# Mutating a minibinder against a flavin reductase family protein

An arginine, with its long side chain and positively charged tip, sits in a surface loop of a flavin reductase family protein from *Corynebacterium hindlerae*. Nearby lies a short helix bearing alanine, leucine and histidine side chains. This site is the target of an 88-residue helical minibinder.

Target sequence: MSITEFKQAVSRFPSGVTVVAAEVDGEKVGLTVSSFASLSLEPPMVLACIDSRSASLAKLLHATEVGISILSEHQADYARRFASKIEDRFESVSHHQRGGAVLLDDAAAWLTGSISSAITDGDHTILTFRVTDFAANDNVRPLFYVQGQLLSIA

Starting binder: MSMAEVFARLGQDPRNAKMVAYAMEGALEDGDISEEELEEVVAGFPRETLEALLSYAREAAEEARDPDKKETFEIVARIAEKAARENQ

The predicted pose of the binder on its target:
Amino acid sequence: MSITEFKQAVSRFPSGVTVVAAEVDGEKVGLTVSSFASLSLEPPMVLACIDSRSASLAKLLHATEVGISILSEHQADYARRFASKIEDRFESVSHHQRGGAVLLDDAAAWLTGSISSAITDGDHTILTFRVTDFAANDNVRPLFYVQGQLLSIA
Amino acid sequence: MSMAEVFARLGQDPRNAKMVAYAMEGALEDGDISEEELEEVVAGFPRETLEALLSYAREAAEEARDPDKKETFEIVARIAEKAARENQ
């Protein structure tokens, strides 16, 4: 069974796209994550699965507060940018901070929180987050990801 | 923050050892840290971290299907093993 065939199968499951970002020791770190899910209502929690080989993950583990931006249909370029190896990912990207949490402006929704646990299994790490604040943007639709393509619903 | 600094912090807690094994493989493969730099950082890890890191790096090497990843995990394992022997 090939890894390519496995990826083809699992990519049939549609998802949104997020950017997980924080400021750690004066440096902004952020990466694109499509493996995102709500986890708990009481307390409010979410999770993200990140490649354990990621330098961004290793840095994020030092963050006290983390921002999660659920990208809008207009932000496919940000999805690609934060998945790339470009070193100045935040240059020319409209964003703001709430403490250590870094949030991309004009996203479909955002959350702030802190890492509750990190569980490594296989080649990925599951981060769970206790959510401290959140909002949705009623004026935009979310970015859609399926079979390797970034799409708008309309 | 350099990857050496990142690993120096993470490796002080043995609970990070599994994630650290994978992150070191990635950093070596991407050229974000040299073997020499990694040896220096790993020498400062507590004994519990060294033992866990060695165990997880060996397990990852056995499970790896990509020969380059397998070889790099073996490098991480060798570095952890050397540090554990020298850190008695």
């Amino acid at each position: 069974m090939s890894i390519t065939e496995f990826k083809q199968a699992v990519s049939r499951f549609p998802s949104g796209v997020t950017v997980v970002a924080a400021e750690v020791d004066g440096e902004k770190v952020g990466l694109t994550v499509s493996s995102f899910a709500s986890l708990s209502l009481e307390p409010p929690m979410v999770l993200a699965c990140i490649d354990s080989r990621s330098a961004s993950l290793a840095k994020l583990l030092h963050a006290t507060e983390v921002g999660i931006s659920i990208l809008s249909e207009h932000q496919a370029d940000y999805a690609r940018r934060f998945a790339s190896k470009i070193e100045d990912r935040f240059e020319s990207v409209s964003h703001h901070q709430r403490g250590g949490a870094v949030l991309l402006d004009d996203a479909a929704a955002w959350l702030t929180g802190s890492i509750s646990s990190a569980i490594t299994d296989g080649d990925h790490t599951i981060l769970t987050f206790r959510v401290t604040d959140f909002a949705a943007n009623d004026n935009v639709r979310p970015l859609f990801y399926v079979q390797g393509q970034l799409l708008s619903i309309a | 923050m350099s990857m050496a600094e990142v690993f120096a912090r993470l490796g002080q807690d043995p609970r990070n050892a599994k994630m650290v094994a994978y992150a070191m493989e990635g950093a070596l493969e991407d050229g974000d840290i040299s073997e020499e730099e990694l040896e220096e950082v790993v020498a400062g890890f507590p004994r519990e971290t060294l033992e866990a890191l060695l165990s997880y790096a060996r397990e990852a090497a056995e499970e790896a299907r990509d020969p380059d990843k397998k070889e790099t995990f073996e490098i991480v394992a060798r570095i952890a093993e050397k540090a554990a022997r020298e850190n008695q």

All structures and binding effects here are model predictions, and experiments might tell a different story. Each variant is made from, and compared with, the parent sequence, meaning the best design so far. Mutations always refer to the binder.

## Y22G

Y22, on the binder's second helix, packs against target S52, R53 and D123 and hydrogen-bonds to the backbone of target G122. Replacing it with glycine is predicted to be strongly deleterious. No reliable binding mode emerges, probably because the ring's contacts vanish and glycine also weakens the helix.

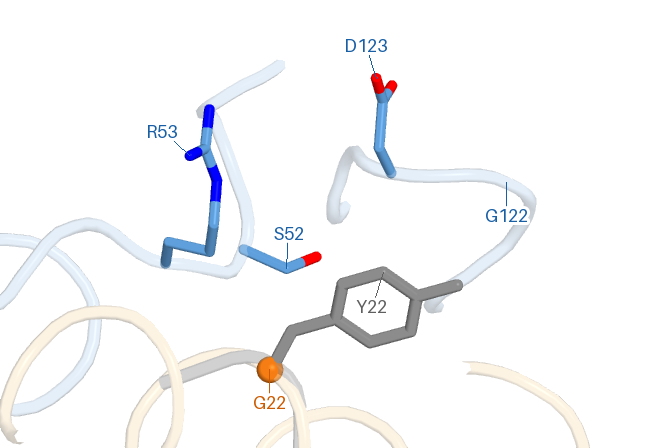
Y22G beside target S52, R53, G122 and D123, with the old side chain gray, the new one orange and target residues blue. Dashes in these pictures mark polar contacts in a single prediction; the text follows the consensus of the predictions, so the two can differ.

## Y22K/E25P

Here lysine replaces the same tyrosine, while proline replaces E25, which forms a salt bridge with target R53. The pair is predicted to be strongly deleterious, leaving the binder's placement uncertain. Lysine lacks a flat packing surface and proline disrupts helices, so either could be responsible.

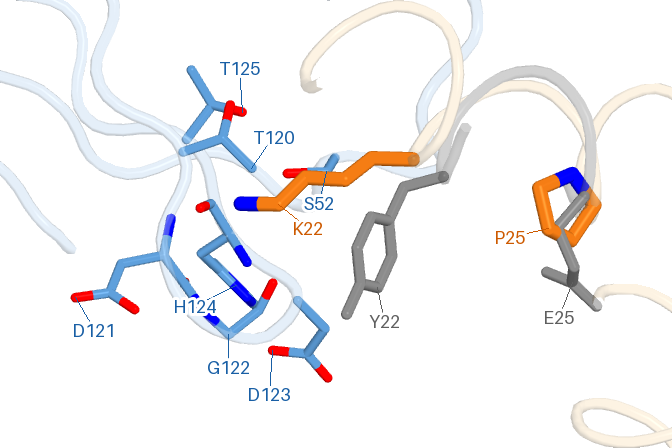
Y22K/E25P overlaid on the parent pose, near target S52 and T120 through T125.

## A23D

The backbone of A23, also on the second helix, hydrogen-bonds to the backbone of target S52. Aspartate here is predicted to be strongly deleterious, and no convincing complex forms. Such close approach of two main chains probably leaves little room for a larger, charged group.

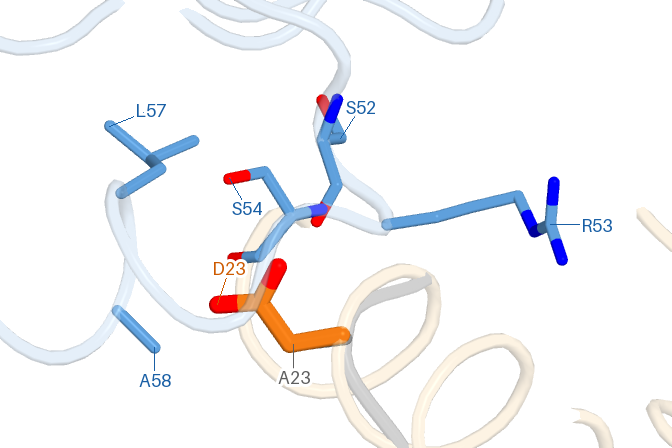
A23D overlaid on the parent pose, near target S52, R53, S54, L57 and A58.

## E25W

Tryptophan takes the place of the glutamate paired with target R53, a change predicted to be deleterious. W25 packs against the arginine, but the salt bridge is gone, and binder Y22 and K69 lose their contact with R53. The bulky ring may disturb how the arginine sits among its neighbors.

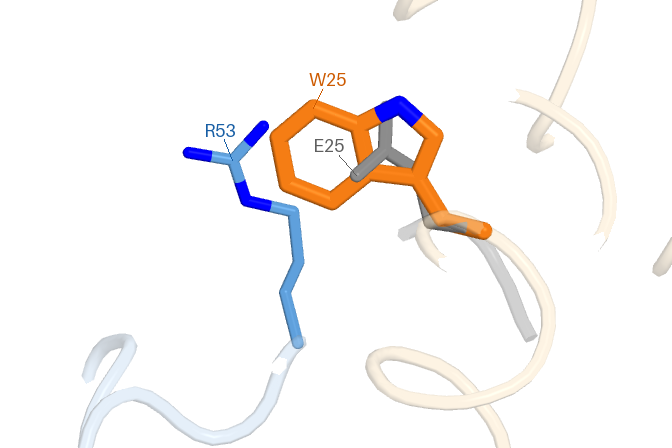
E25W beside target R53.

## L10I/A23G

L10, on the first helix, rests against target A58, L61 and H62, while A23 makes the backbone bond to target S52. Changing them to isoleucine and glycine is predicted to be deleterious. G23 keeps its bond, but I10 reaches only H62. Branching nearer the backbone may fit this patch poorly, although this variant cannot separate the mutations.

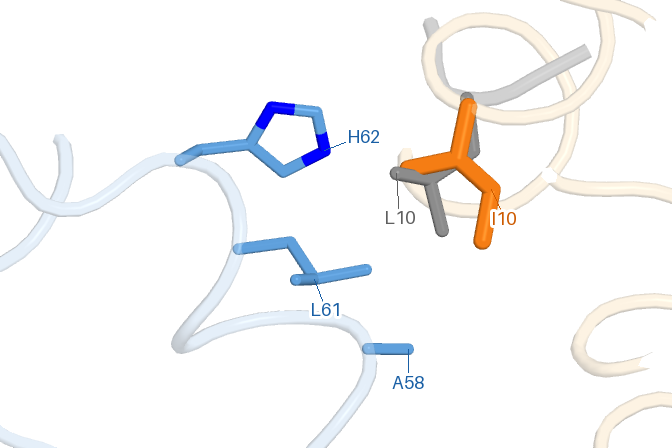
L10I beside target A58, L61 and H62.

## R9T

R9, on the first helix, forms a salt bridge with target D25 and lies against target H62. The switch to threonine is predicted to be deleterious. T9 still meets the histidine, but it is too short to reach D25 and carries no charge, which plausibly explains the loss.

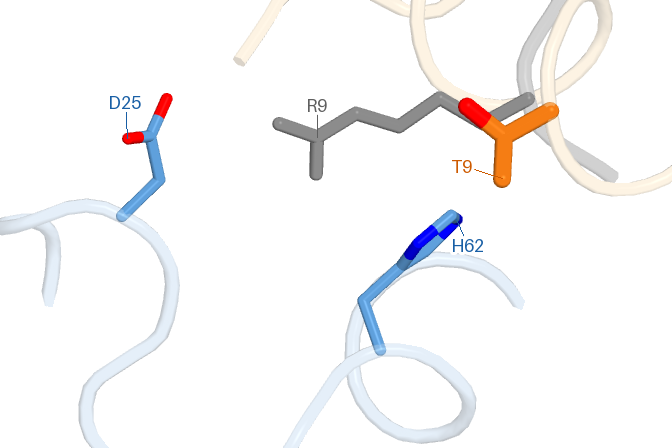
R9T with target D25 and H62.

## R65K

R65 lies in a binder loop and only grazes target M1. Lysine is predicted to be neutral, so the parent sequence stays. K65 makes no lasting target contact, suggesting that this exchange of positive side chains gives up little.

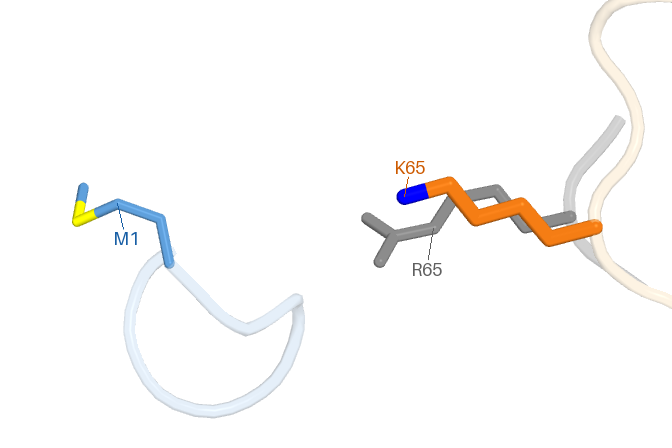
R65K near target M1.

## E25S/T49V

Serine replaces E25, the salt-bridge partner of target R53, and valine replaces T49, which lies on the fourth helix without a steady target contact. Together they are predicted to be beneficial, and both enter the parent sequence.

S25 hydrogen-bonds to R53 through both its side chain and its backbone, so a small polar residue can engage the arginine without a charge. V49 remains out of contact but might improve the binder's own packing. Neither mutation is tested alone, so the credit cannot be divided.

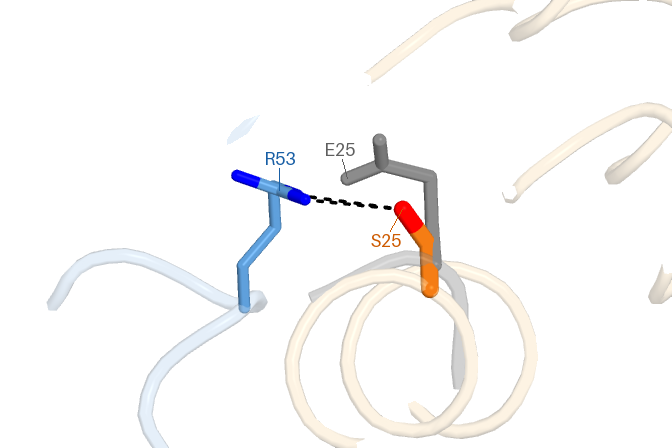
E25S beside target R53.

## L10F

Phenylalanine replaces the leucine that spans target A58, L61 and H62. The effect is predicted to be strongly deleterious. F10 retains L61 and H62 but loses A58. As with isoleucine, a hydrophobic replacement covers less of the patch, which suggests that shape matters as well as hydrophobicity.

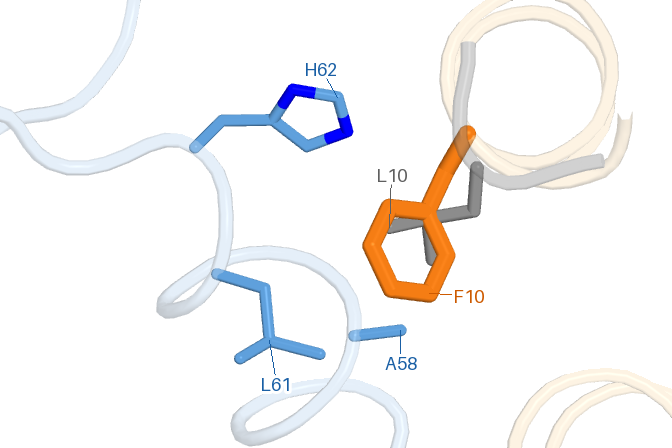
L10F beside target A58, L61 and H62.

## Y22R/A23N

In the current parent sequence, Y22 packs against target S52, R53 and D123, and A23 keeps its backbone bond to S52. Arginine and asparagine at these positions are predicted to be strongly deleterious. The binder finds no dependable pose, and either the missing ring or crowding at position 23 could be the cause.

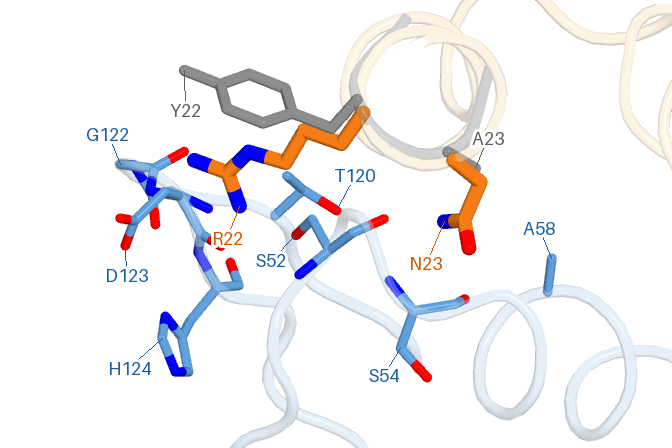
Y22R/A23N overlaid on the parent pose, near target S52, S54, A58 and T120 through H124.

## N16L

N16 sits in the loop before the second helix and has no steady contact with the target. Leucine is predicted to be beneficial and joins the parent sequence. L16 just brushes A118 on a target strand. It may extend the hydrophobic edge of the interface, but so light a contact hardly explains the gain.

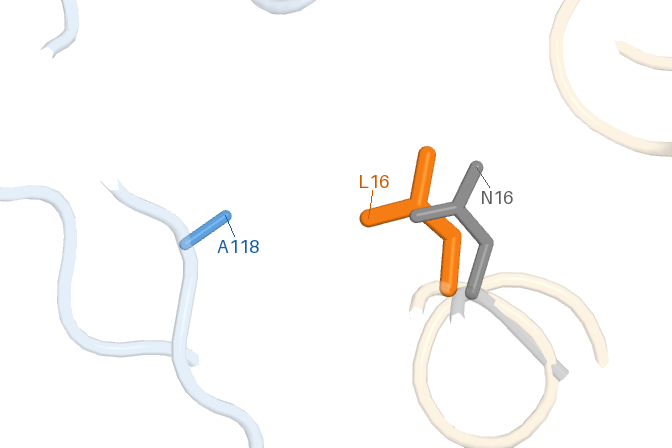
N16L near target A118.

## A23G

This variant removes only the methyl group of A23, the residue whose backbone bonds to target S52. The mutation is predicted to be neutral and is not retained. The bond survives, so the methyl group appears dispensable. In hindsight, L10I is the likelier liability in L10I/A23G, although the parent sequence has since changed.

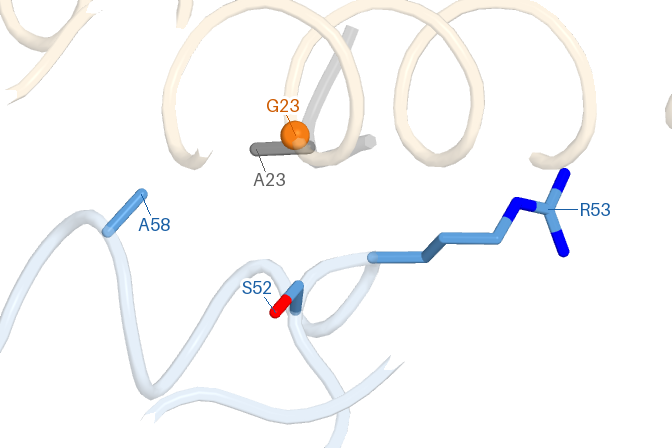
A23G beside target S52, R53 and A58.

## A23R/E29A

Arginine replaces A23 next to target S52, and alanine replaces E29, a second-helix residue that forms a salt bridge with target R53. This combination is predicted to be strongly deleterious, with no well-defined complex. Crowding at position 23 would fit the earlier results, but the lost charge pair may also contribute.

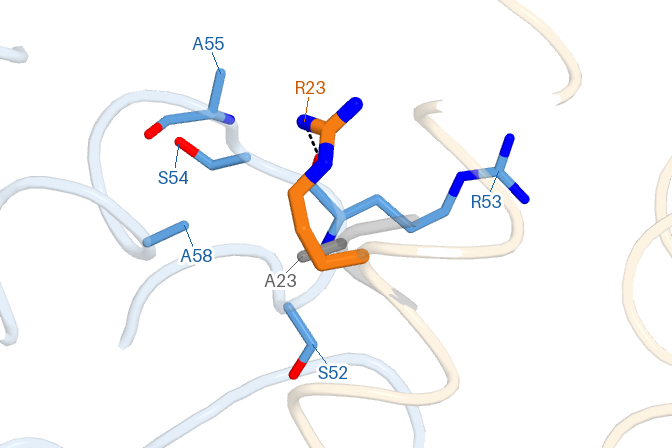
A23R beside target S52 through A55 and A58.

## A23F/K69E

Phenylalanine now occupies the position beside target S52. Glutamate replaces K69, a fifth-helix residue that packs against target R53 despite their like charges. The variant is predicted to be strongly deleterious and yields no trustworthy pose. Reversing the charge looks sensible on electrostatic grounds, but any benefit could be masked by a ring too large for position 23.

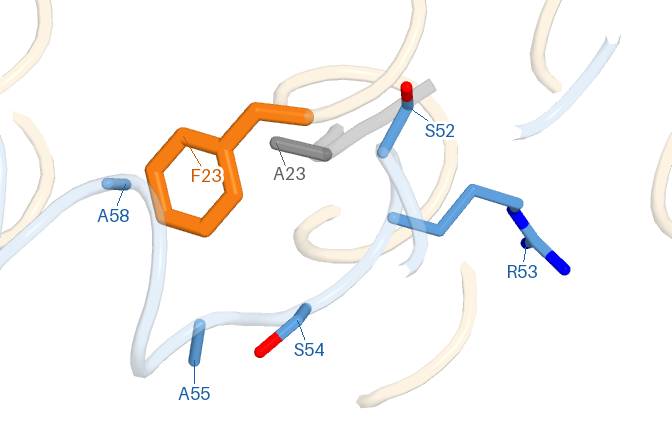
A23F beside target S52 through A55 and A58.

## A23G/M24V

Glycine again replaces A23 at the backbone bond to target S52, and valine replaces its neighbor M24, which has no steady target contact. The pair is predicted to be beneficial, and the parent sequence takes both.

G23 preserves the bond, and V24 stays clear of the target. On the first helix, M3 gains contact with target K59 and F7 with target A58, while binder M1 loses its backbone hydrogen bond to target E27. Since A23G alone is neutral in the same parent sequence, the gain points to M24V, by itself or in concert with glycine. Valine may subtly reposition the helices.

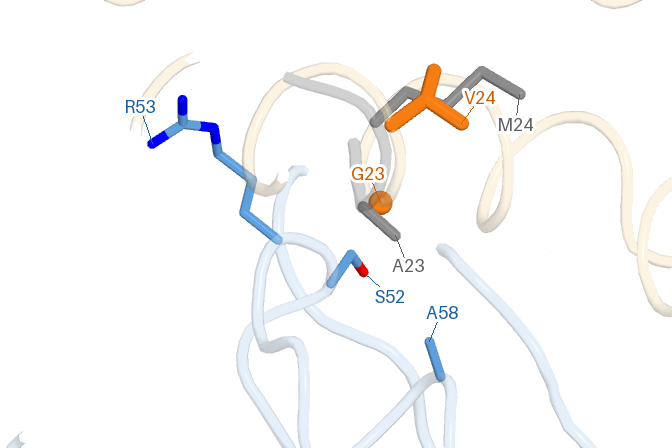
A23G/M24V near target S52, R53 and A58.

## G26Y

G26, on the second helix, makes only glancing contact with target R53. Tyrosine in its place is predicted to be strongly deleterious, and the binder no longer docks convincingly. The absence of a side chain here probably lets the helix lie close to the target loop.

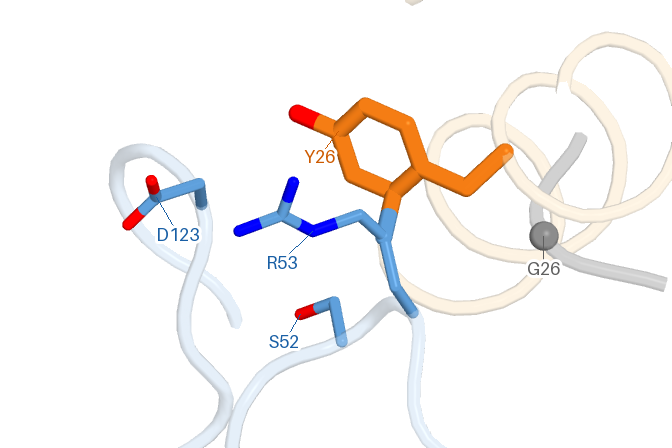
G26Y near target S52, R53 and D123.

## L10T/R65V

Threonine replaces L10 against target A58, L61 and H62, and valine replaces R65, which now packs against target I3. The result is predicted to be deleterious. T10 hydrogen-bonds to H62 but gives up the leucine's packing, V65 loses touch with the target, and binder V6 no longer packs against H62. A new hydrogen bond apparently cannot offset these combined losses.

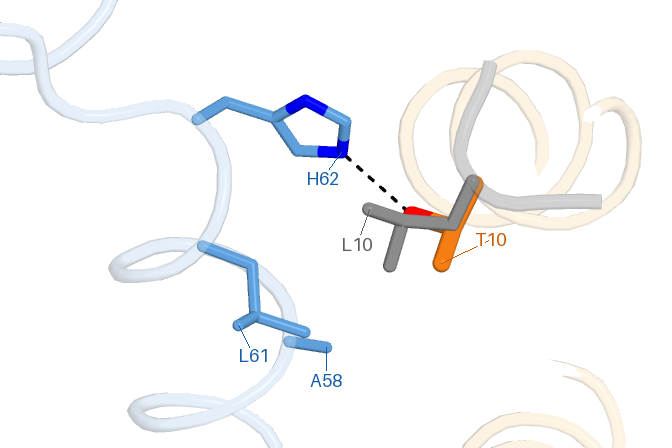
L10T beside target A58, L61 and H62.

## L10M/F73K

Methionine replaces the same leucine, and lysine replaces F73, a fifth-helix residue that lightly touches target R53. These mutations are predicted to be strongly deleterious, and no credible pose remains. Methionine may fit the patch less well, or lysine may repel R53 and unsettle the binder's fold. The effects cannot be separated.

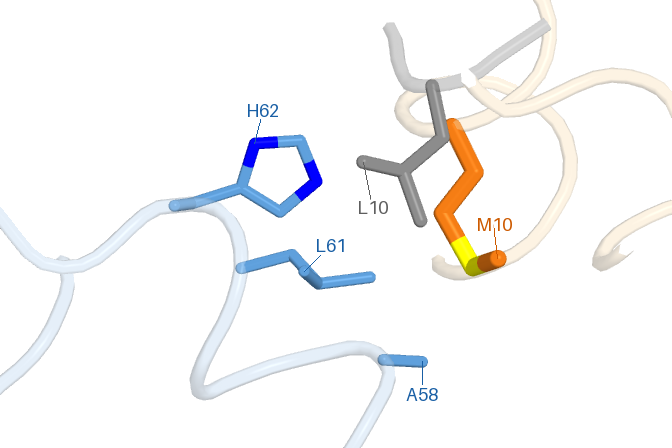
L10M beside target A58, L61 and H62.

## The resulting design

The best design carries N16L/A23G/M24V/E25S/T49V. Its interface is modelled with confidence, and it is predicted to be a large improvement on the starting binder.

Final binder: MSMAEVFARLGQDPRLAKMVAYGVSGALEDGDISEEELEEVVAGFPREVLEALLSYAREAAEEARDPDKKETFEIVARIAEKAARENQ

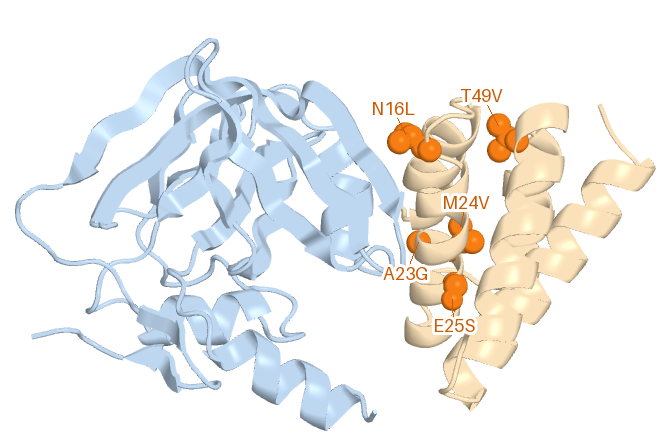
The final complex, with the target pale blue, the binder pale orange and the mutated side chains as orange spheres.

## What the target wants from a binder

Against the target helix, the predictions favor leucine at binder position 10, spanning A58, L61 and H62, with binder M3, V6, F7 and M19 packing nearby. Every variant that replaces this leucine fares worse. Arginine is preferred to threonine at position 9, although its salt bridge with target D25 is absent from the final model.

At the target's S52–R53 loop, the predictions favor tyrosine at position 22, glycine or alanine at 23 and glycine at 26, which appear to let the backbones meet. Target R53 is served by hydrogen bonds from binder S25 and a salt bridge from E29, while binder D30 pairs with target K85. At or beyond the interface edge, the favored design has hydrophobic residues at 16, 24 and 49, though only L16 is tested alone.

The changes to avoid, on these predictions, are removing the ring at 22, placing anything larger than alanine at 23, and adding a bulky aromatic residue at 10, 25 or 26.